# Mutating a nanobody against a Cytophaga DUF6686 family protein

The target is a DUF6686 family protein from Cytophaga, possibly a single domain of it: MSEFCSINILCESPNGKIYTCDSCAEKVVFCYKNITQSMCKKYFNKFSKNVFNLNPKAFFKDFPFEKRIHIRTEWNALFYSFTKKEILEIQILLKQADFKLNLFDRYALYLN

The starting binder is this nanobody, numbered sequentially rather than by an antibody scheme: EVQLVESGGGLVQAGGSLRLSCVASGIILSELFNAWYRQPPGNERDWVATIADEYTFYADSVKGRFTVSRDNAKNTLYLQMNSLEPEDTATYYCWDLNRNIWGQGTLVTVSS

The predicted pose of the binder on its target:
């Protein structure tokens, strides 16, 4: 493929990174610990909404013996499994990425 | 009416310290997500630090120098900034992620 991918880093954290690469067919790449998943923008938005709508504090209060939340992926046989701290970090990453992707529209809405 | 009001900015010499405050009115600050962002002159808003429940998260550029905290009794988010560098010069914004509400910003200028 191209030897020069124009990478646009949307956000970073100690364990994760989300970026776009123009030469990668307008994909959003989600990286967290041992996971790297290239997503089309439509799926990234769906994934982000589903993960952000989780309430990790309530979940672990209701299920105190559970150590992880399991998240469905695009593949029926594959789940991501995250602790409370990991979910919170991922939710922050996803909101930061959403913020960068939609920055002008959000400011226009709030500046009027 | 919900407002976030930042204060504590000013002019400081490199190596100095400042503590920023963000007072919320009309809401109780979310237990899950409150964040500090900064906008250097002529640049985009960049993430600085987030407090989410009992966890804190920091951008690599500020880790070890900045500390985010929250005082629920005063409905206030803090950012303690130590070992300030000229590159920390920016307008600092408080953000309530759940409601997507920003403060007006407080200017921090770090001189050599």
């Amino acid at each position: 493929m191209s030897e020069f991918c124009s990478i646009n880093i949307l956000c970073e954290s100690p364990n994760g990174k989300i970026y776009t690469c123009d030469s990668c067919a307008e994909k959003v790449v989600f990286c967290y610990k041992n996971i790297t998943q290239s997503m089309c923008k439509k799926y990234f938005n769906k994934f982000s909404k589903n993960v952000f709508n989780l309430n990790p504090k309530a979940f672990f209060k209701d299920f105190p013996f559970e150590k992880r939340i399991h998240i469905r992926t695009e593949w029926n046989a594959l789940f991501y499994s995250f602790t409370k701290k990991e979910i919170l970090e991922i939710q922050i990453l996803l909101k930061q990425a959403d913020f960068k992707l939609n920055l002008f529209d959000r400011y226009a809405l709030y500046l009027n | 009416e919900v407002q976030l009001v930042e204060s504590g900015g000013g002019l400081v010499q490199a190596g100095g310290s400042l503590r920023l405050s963000c007072v919320a009115s009309g809401i109780i600050l979310s237990e899950l997500f409150n964040a500090w962002y900064r906008q250097p002159p002529g640049n985009e808003r960049d993430w600085v630090a987030t407090i989410a429940d009992e966890y804190t998260f920091y951008a690599d550029s500020v880790k070890g120098r900045f500390t985010v905290s929250r005082d629920n009794a005063k409905n206030t988010l803090y950012l303690q900034m130590n070992s300030l560098e000229p590159e920390d010069t920016a307008t600092y914004y408080c953000w309530d992620l759940n409601r997507n509400i920003w403060g007006q910003g407080t200017l921090v200028t770090v001189s050599s």

All structures and outcomes here are computed predictions, with no experimental check.

## 1. Trp95Phe

What does a smaller aromatic ring at CDR3 position 95 do?

Trp95Phe is computed to be strongly favorable and becomes the baseline, the design on which further mutations are made. Tryptophan only grazes the target's Lys95, whereas phenylalanine rests against it, and the binder's Asn100 gains a hydrogen bond to the same lysine. The smaller ring may fit better along the lysine's hydrocarbon stem.

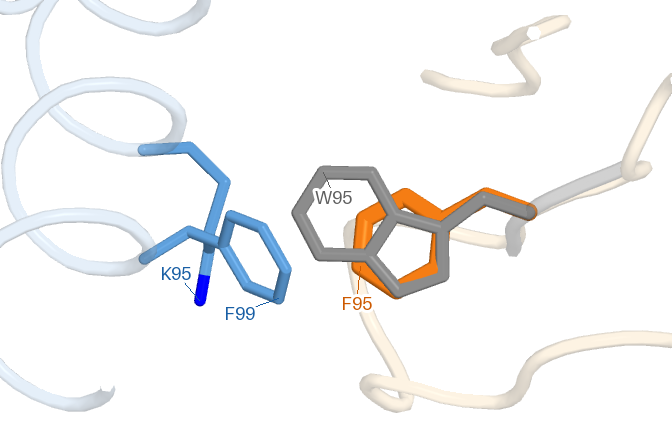
Trp95Phe is shown near Lys95 and Phe99, with the old side chain gray, the new one orange and these target residues blue. Only one of the repeated predictions is pictured each time, with dashes for its possible hydrogen bonds; the text follows the consensus of the predictions, so the two can differ.

## 2. Glu54Gly

What happens when Glu54 in CDR2 becomes glycine?

The mutation is predicted to be damaging, so glutamate stays. Its salt bridge to the target's Lys84 disappears, and the binder's Asp53 stops packing against that lysine. Losing the charge pair is a likely cause, though glycine may also loosen the loop.

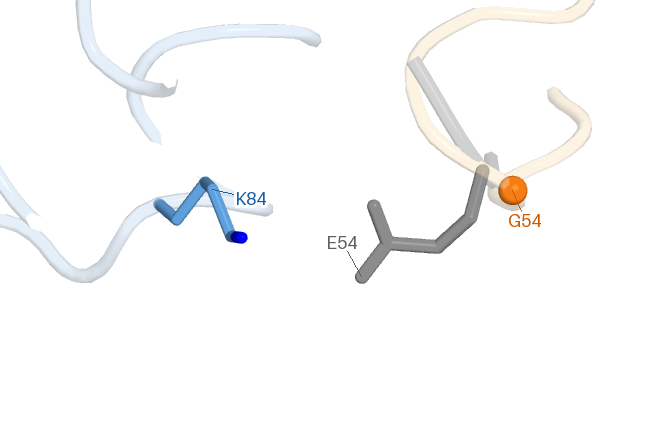
Glu54Gly is shown beside the target's Lys84.

## 3. Thr50Val, Tyr55Phe and Phe57Ile

How do these three CDR2 mutations fare together?

They are computed to be highly unfavorable and are dropped. In the baseline, Thr50 touches the target's Ile92, while the two rings cover the target's Lys84, Lys85, Leu88, Glu89 and Ile92 between them. The variant cannot be placed reliably on the target, so its contacts are unknown and no single mutation can be blamed.

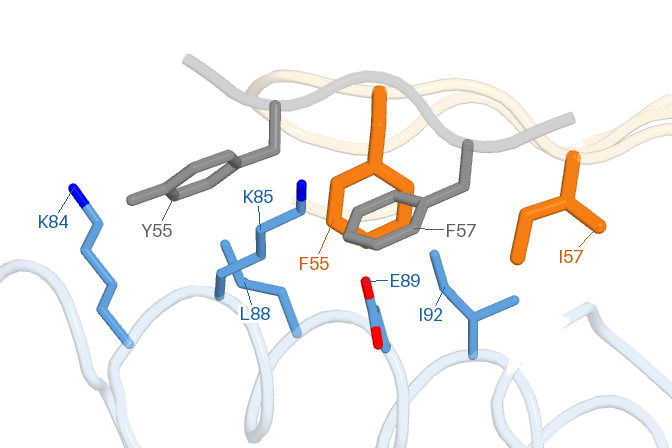
Tyr55Phe and Phe57Ile are shown with the target's Lys84, Lys85, Leu88, Glu89 and Ile92.

## 4. Glu54Trp and Asn100Arg

What comes of tryptophan at CDR2 position 54 with arginine at CDR3 position 100?

This pair is predicted to be severely damaging, and the baseline stands. It replaces two polar links: Glu54's salt bridge to the target's Lys84 and Asn100's hydrogen bond to the target's Lys95. No dependable binding arrangement emerges. More bulk and a more positive charge may both suit this lysine-rich surface poorly.

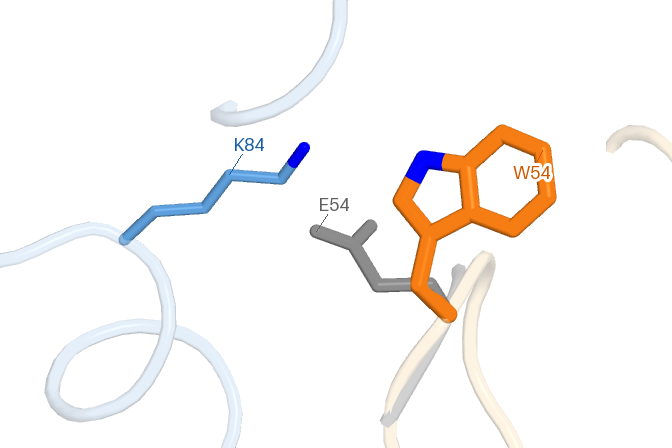
Glu54Trp is shown near the target's Lys84, with the variant laid onto the earlier design's pose.

## 5. Ile28Pro, Leu97Met and Asn98Arg

What if a proline enters CDR1 while methionine and arginine enter CDR3?

The combination is predicted to be advantageous, and all three mutations join the baseline. Leu97 lies against the target's Phe52 and Lys95; methionine instead meets the target's Ile92 and Lys95, with a backbone hydrogen bond to the latter. Asn98 has no lasting contact, but the longer arginine hydrogen-bonds to the target's Gln91 and Phe52 backbone.

Position 28 makes no stable contact either way, and the binder's Asp53 loses its salt bridge to the target's Lys57. The new CDR3 bonds plausibly explain the gain, although no mutation is tested alone.

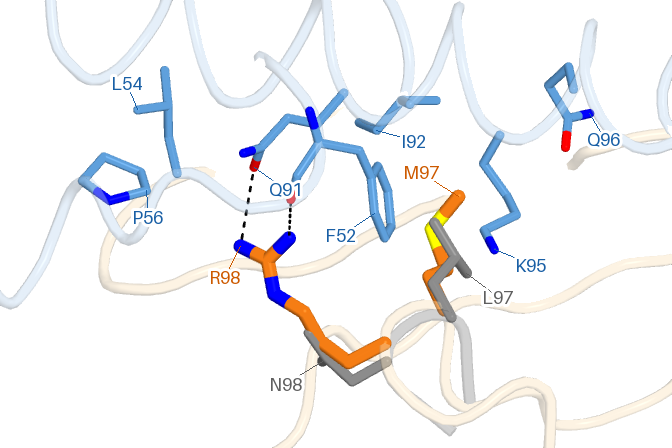
Leu97Met and Asn98Arg are shown among target residues including Phe52, Gln91, Ile92 and Lys95.

## 6. Phe33Ile

How does isoleucine compare with Phe33 in CDR1?

Phe33Ile is computed to be unfavorable and is not kept. The ring spans the target's Phe52, Leu88, Gln91 and Ile92, while isoleucine merely brushes Gln91. The binder's Met97 also loses its backbone hydrogen bond to the target's Lys95. This largely hydrophobic patch seems to need the breadth of a ring.

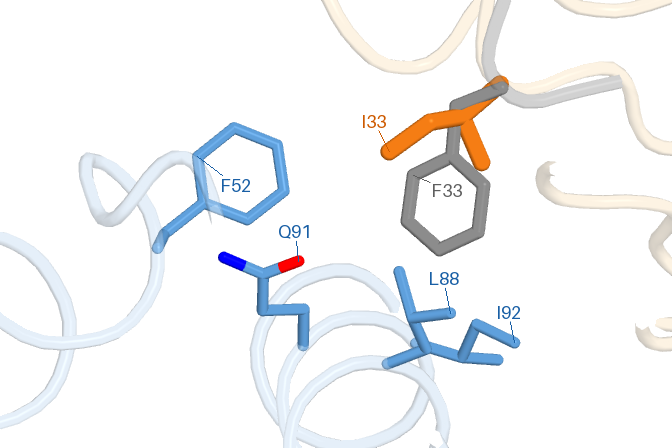
Phe33Ile is shown with the target's Phe52, Leu88, Gln91 and Ile92.

## 7. Tyr55Phe

What does removing just the hydroxyl of Tyr55 in CDR2 do?

Tyr55Phe is predicted to be tolerated, with no clear difference, and the baseline retains tyrosine. Either ring lies against the target's Lys84, Lys85 and Leu88, so the hydroxyl appears dispensable. This mutation alone therefore does not account for variant 3.

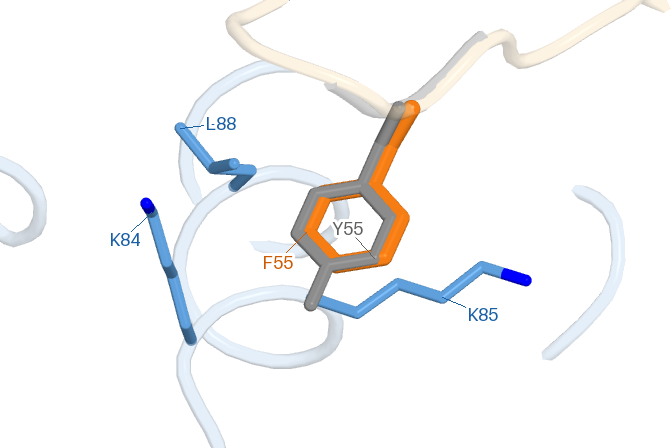
Tyr55Phe is shown beside the target's Lys84, Lys85 and Leu88.

## 8. Asn34Leu and Asp53Glu

What follows from leucine at CDR1 position 34 and a longer acid at CDR2 position 53?

Together they are computed to be favorable, and both are carried forward. Like aspartate, Glu53 touches the target's Lys57 and forms a salt bridge with its Lys84, but it also reaches the target's Leu88. The binder's framework Trp47 gains contact with the target's Pro14. Neither residue at position 34 engages the target steadily, yet leucine could help from within the nanobody, so the credit cannot be divided.

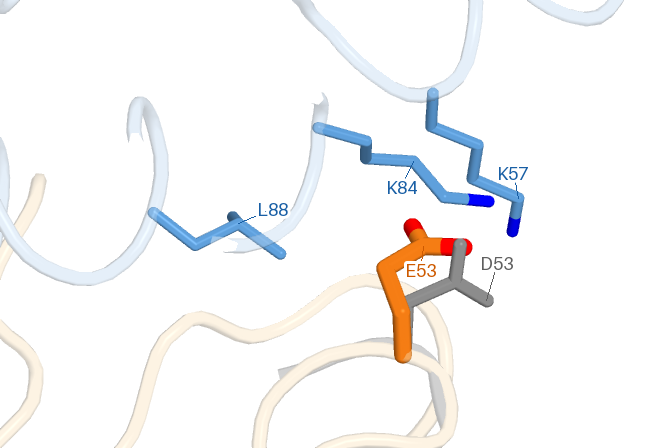
Asp53Glu is shown with the target's Lys57, Lys84 and Leu88.

## 9. Glu53Met and Phe57Ile

How does CDR2 respond to methionine at 53 and isoleucine at 57?

The variant is predicted to be very damaging and is set aside. Methionine touches the target's Pro56, Lys57, Lys84 and Leu88 but cannot form the salt bridge. Isoleucine keeps the target's Glu89 and Ile92 while giving up Lys85 and Leu88. The binder's Phe33 and Trp47 lose contacts too. The missing charge, the missing ring or both may be responsible.

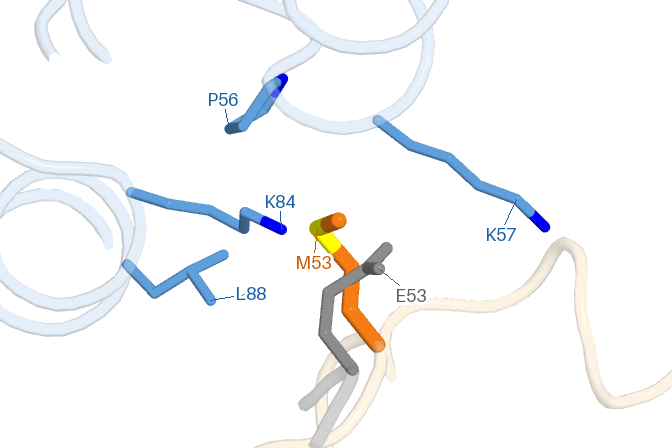
Glu53Met is shown with the target's Pro56, Lys57, Lys84 and Leu88.

## 10. Arg98His and Asn100Gly

What is the effect of shrinking two polar CDR3 residues to histidine and glycine?

The pair is predicted to be tolerated, leaving the baseline as it is. Histidine still leans on the target's Phe52 but lacks arginine's hydrogen bonds, and glycine loses the bond to the target's Lys95. The contacts do not explain the unchanged outcome. Perhaps these bonds add little over bonds to water, which also cautions against crediting them for earlier gains.

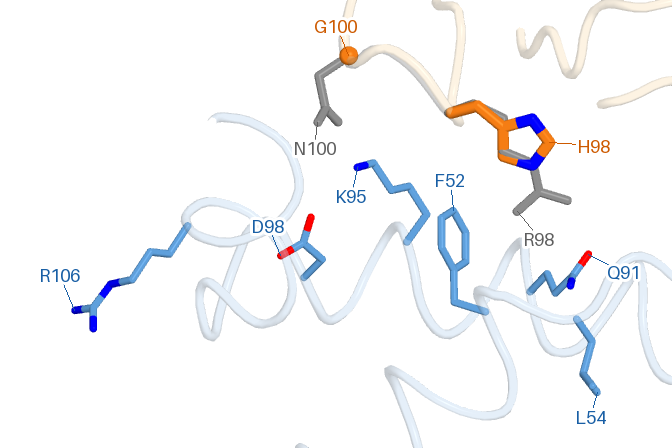
Arg98His and Asn100Gly are shown among target residues including Phe52, Gln91 and Lys95.

## 11. Tyr55Leu

What happens with leucine in place of Tyr55 in CDR2?

Tyr55Leu is computed to be strongly unfavorable, so tyrosine remains. Of the target's Lys84, Lys85 and Leu88, leucine reaches only Lys85, and the binder's Glu54 loses its salt bridge. Since phenylalanine is tolerated here, a broad, flat ring probably matters more than hydrophobicity alone.

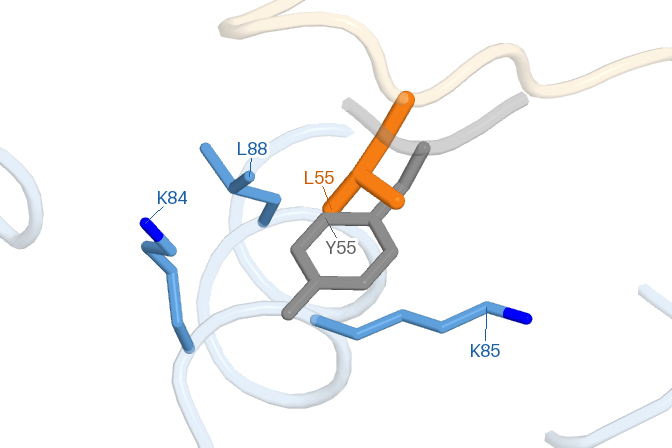
Tyr55Leu is shown near the target's Lys84, Lys85 and Leu88.

## 12. Phe95Trp

How does the original tryptophan at CDR3 position 95 fare in the current baseline?

The reversal is predicted to be damaging and is discarded. Both rings now contact the target's Lys95 and Phe99, so the difference may lie in how the nearby framework sits. The binder's Tyr37 leaves the target's Phe99, and Trp47 leaves the target's Pro14 and Gln96. New contacts from the binder's Phe33, Arg45 and Asp46 apparently do not compensate.

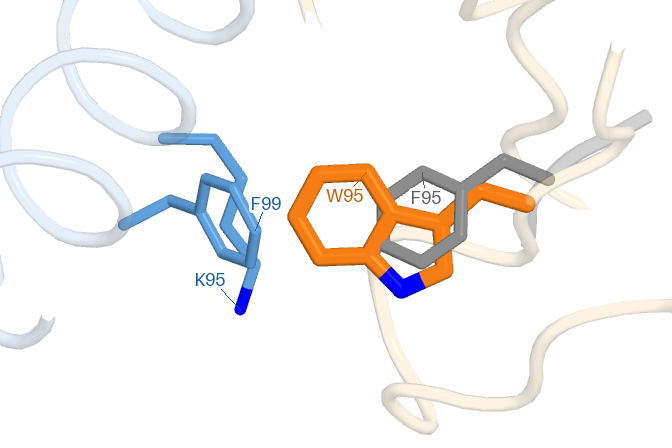
Phe95Trp is shown with the target's Lys95 and Phe99.

## 13. Tyr55Ile and Phe95Leu

What if the rings at 55 in CDR2 and 95 in CDR3 both become branched aliphatic side chains?

This variant is computed to be unfavorable, and both rings stay. Ile55 holds the target's Lys85 but not Lys84 or Leu88, while Leu95 skims the target's Lys95 and loses Phe99. The salt bridge from the binder's Glu54 also goes. Thinner packing at both sites is a plausible cause, though the contacts leave unclear why the setback is milder than with Tyr55Leu alone.

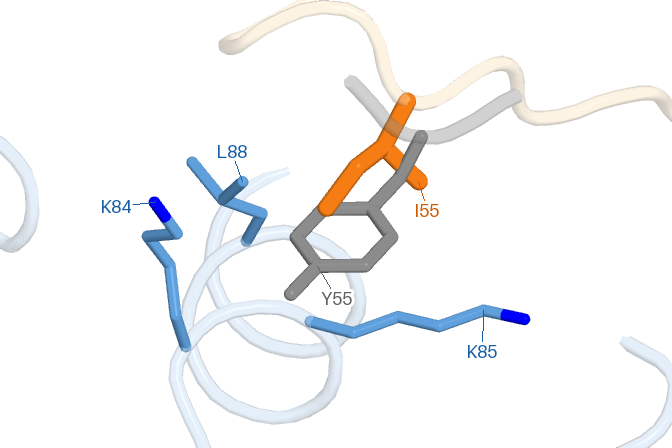
Tyr55Ile is shown beside the target's Lys84, Lys85 and Leu88.

## 14. Ala52Ile

What does a larger side chain at CDR2 position 52 do?

Ala52Ile is predicted to be damaging, so alanine is retained. Both residues touch the target's Leu88, but with isoleucine the binder's Glu53 loses that leucine, Glu54 loses its salt bridge, and Phe33 parts from the target's Gln91. The extra bulk finds no new partner and may displace its neighbors.

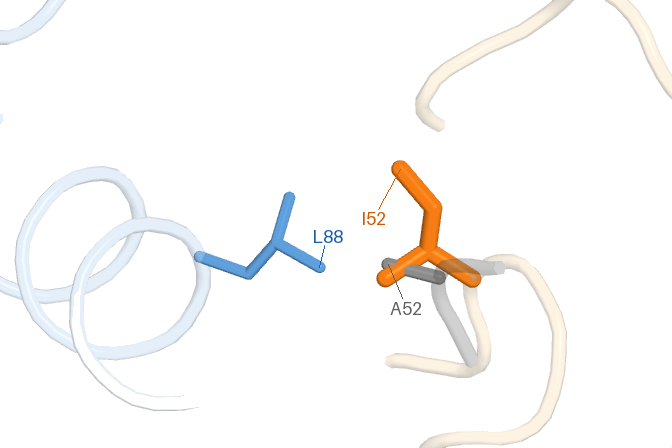
Ala52Ile is shown next to the target's Leu88.

## 15. Tyr55His and Phe95Leu

How does histidine at CDR2 position 55 combine with leucine at CDR3 position 95?

The two are computed to be highly unfavorable and are not adopted. As in variant 13, position 55 keeps only the target's Lys85, and Leu95 hardly reaches the target's Lys95. Scattered new contacts, including a backbone hydrogen bond from the binder's Ser30 to the target's Lys57, accompany losses elsewhere. Because both variants share Phe95Leu, histidine seems a poorer fit than isoleucine, perhaps because its small, polar ring covers the helix badly.

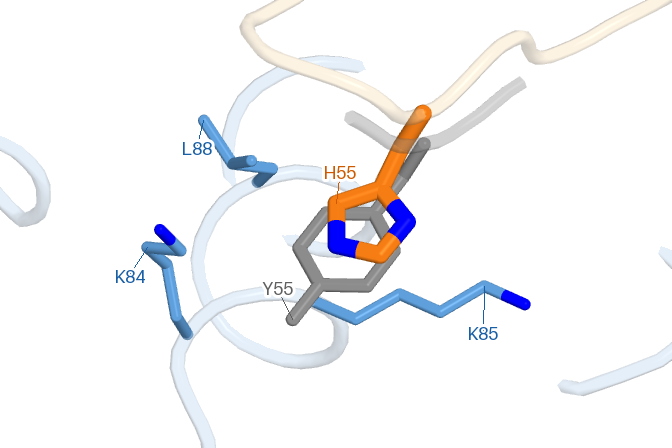
Tyr55His is shown with the target's Lys84, Lys85 and Leu88.

## 16. Phe57Gly and Asn100Arg

What results from glycine at CDR2 position 57 with arginine at CDR3 position 100?

The combination is predicted to be severely damaging, and the baseline is unchanged. Glycine removes a ring that covers the target's Lys85, Leu88, Glu89 and Ile92, and arginine puts a positive charge where asparagine bonds to the target's Lys95. Either could hurt, but the variant's placement is too uncertain to show new contacts.

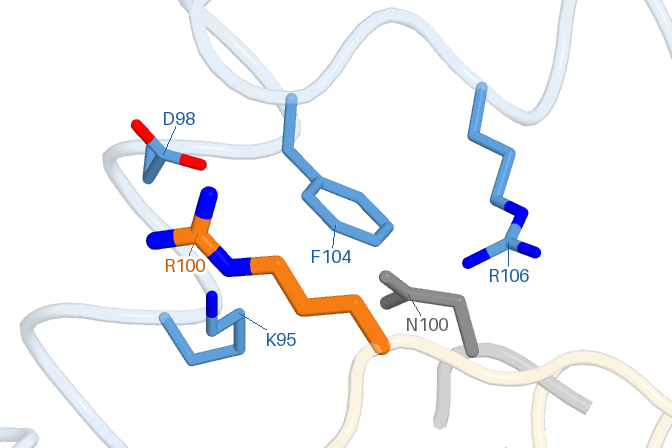
Asn100Arg is shown with the target's Lys95, Asp98, Phe104 and Arg106.

## The final design and what the target wants

The best design overall is variant 8, which carries Ile28Pro, Asn34Leu, Asp53Glu, Trp95Phe, Leu97Met and Asn98Arg. It is computed to be far more favorable than the start, with a confidently predicted interface.

Its sequence is: EVQLVESGGGLVQAGGSLRLSCVASGIPLSELFLAWYRQPPGNERDWVATIAEEYTFYADSVKGRFTVSRDNAKNTLYLQMNSLEPEDTATYYCFDMRRNIWGQGTLVTVSS

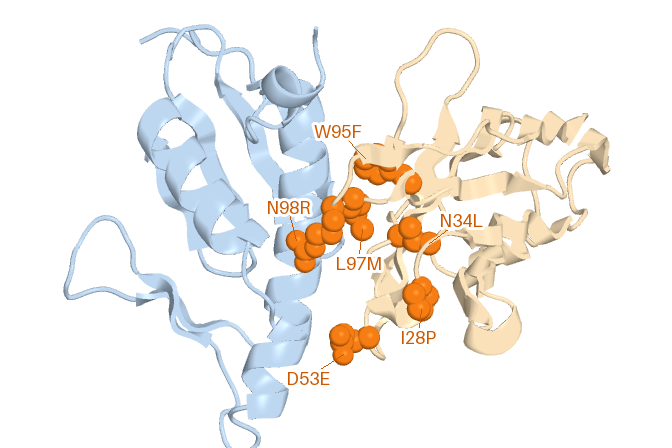
The whole final complex is shown with the target pale blue, the binder pale orange and the side chains that differ from the start as orange spheres.

The predictions favor a binder that lays aromatic rings along the target's helical stretch from Lys84 to Phe99. Binder Phe33 and Phe57 meet its middle, around Ile92, and tyrosine or phenylalanine at 55 covers the target's Lys84, Lys85 and Leu88. Phenylalanine is preferred to tryptophan at 95, where it joins framework Tyr37 and Trp102 around the target's Phe99.

They also favor acids at binder positions 53 and 54, facing the target's Lys84, and a small residue at 52. The binder's Met97 and Arg98 belong to a favorable combination, although the hydrogen bonds from 98 and 100 appear dispensable.

The predictions argue against aliphatic replacements for the rings at 33 and 55, added bulk at 52 and loss of the acid at 54. Removing Phe57 or introducing Met53, His55, Leu95 or Arg100 also looks risky, but that evidence comes only from combined mutations.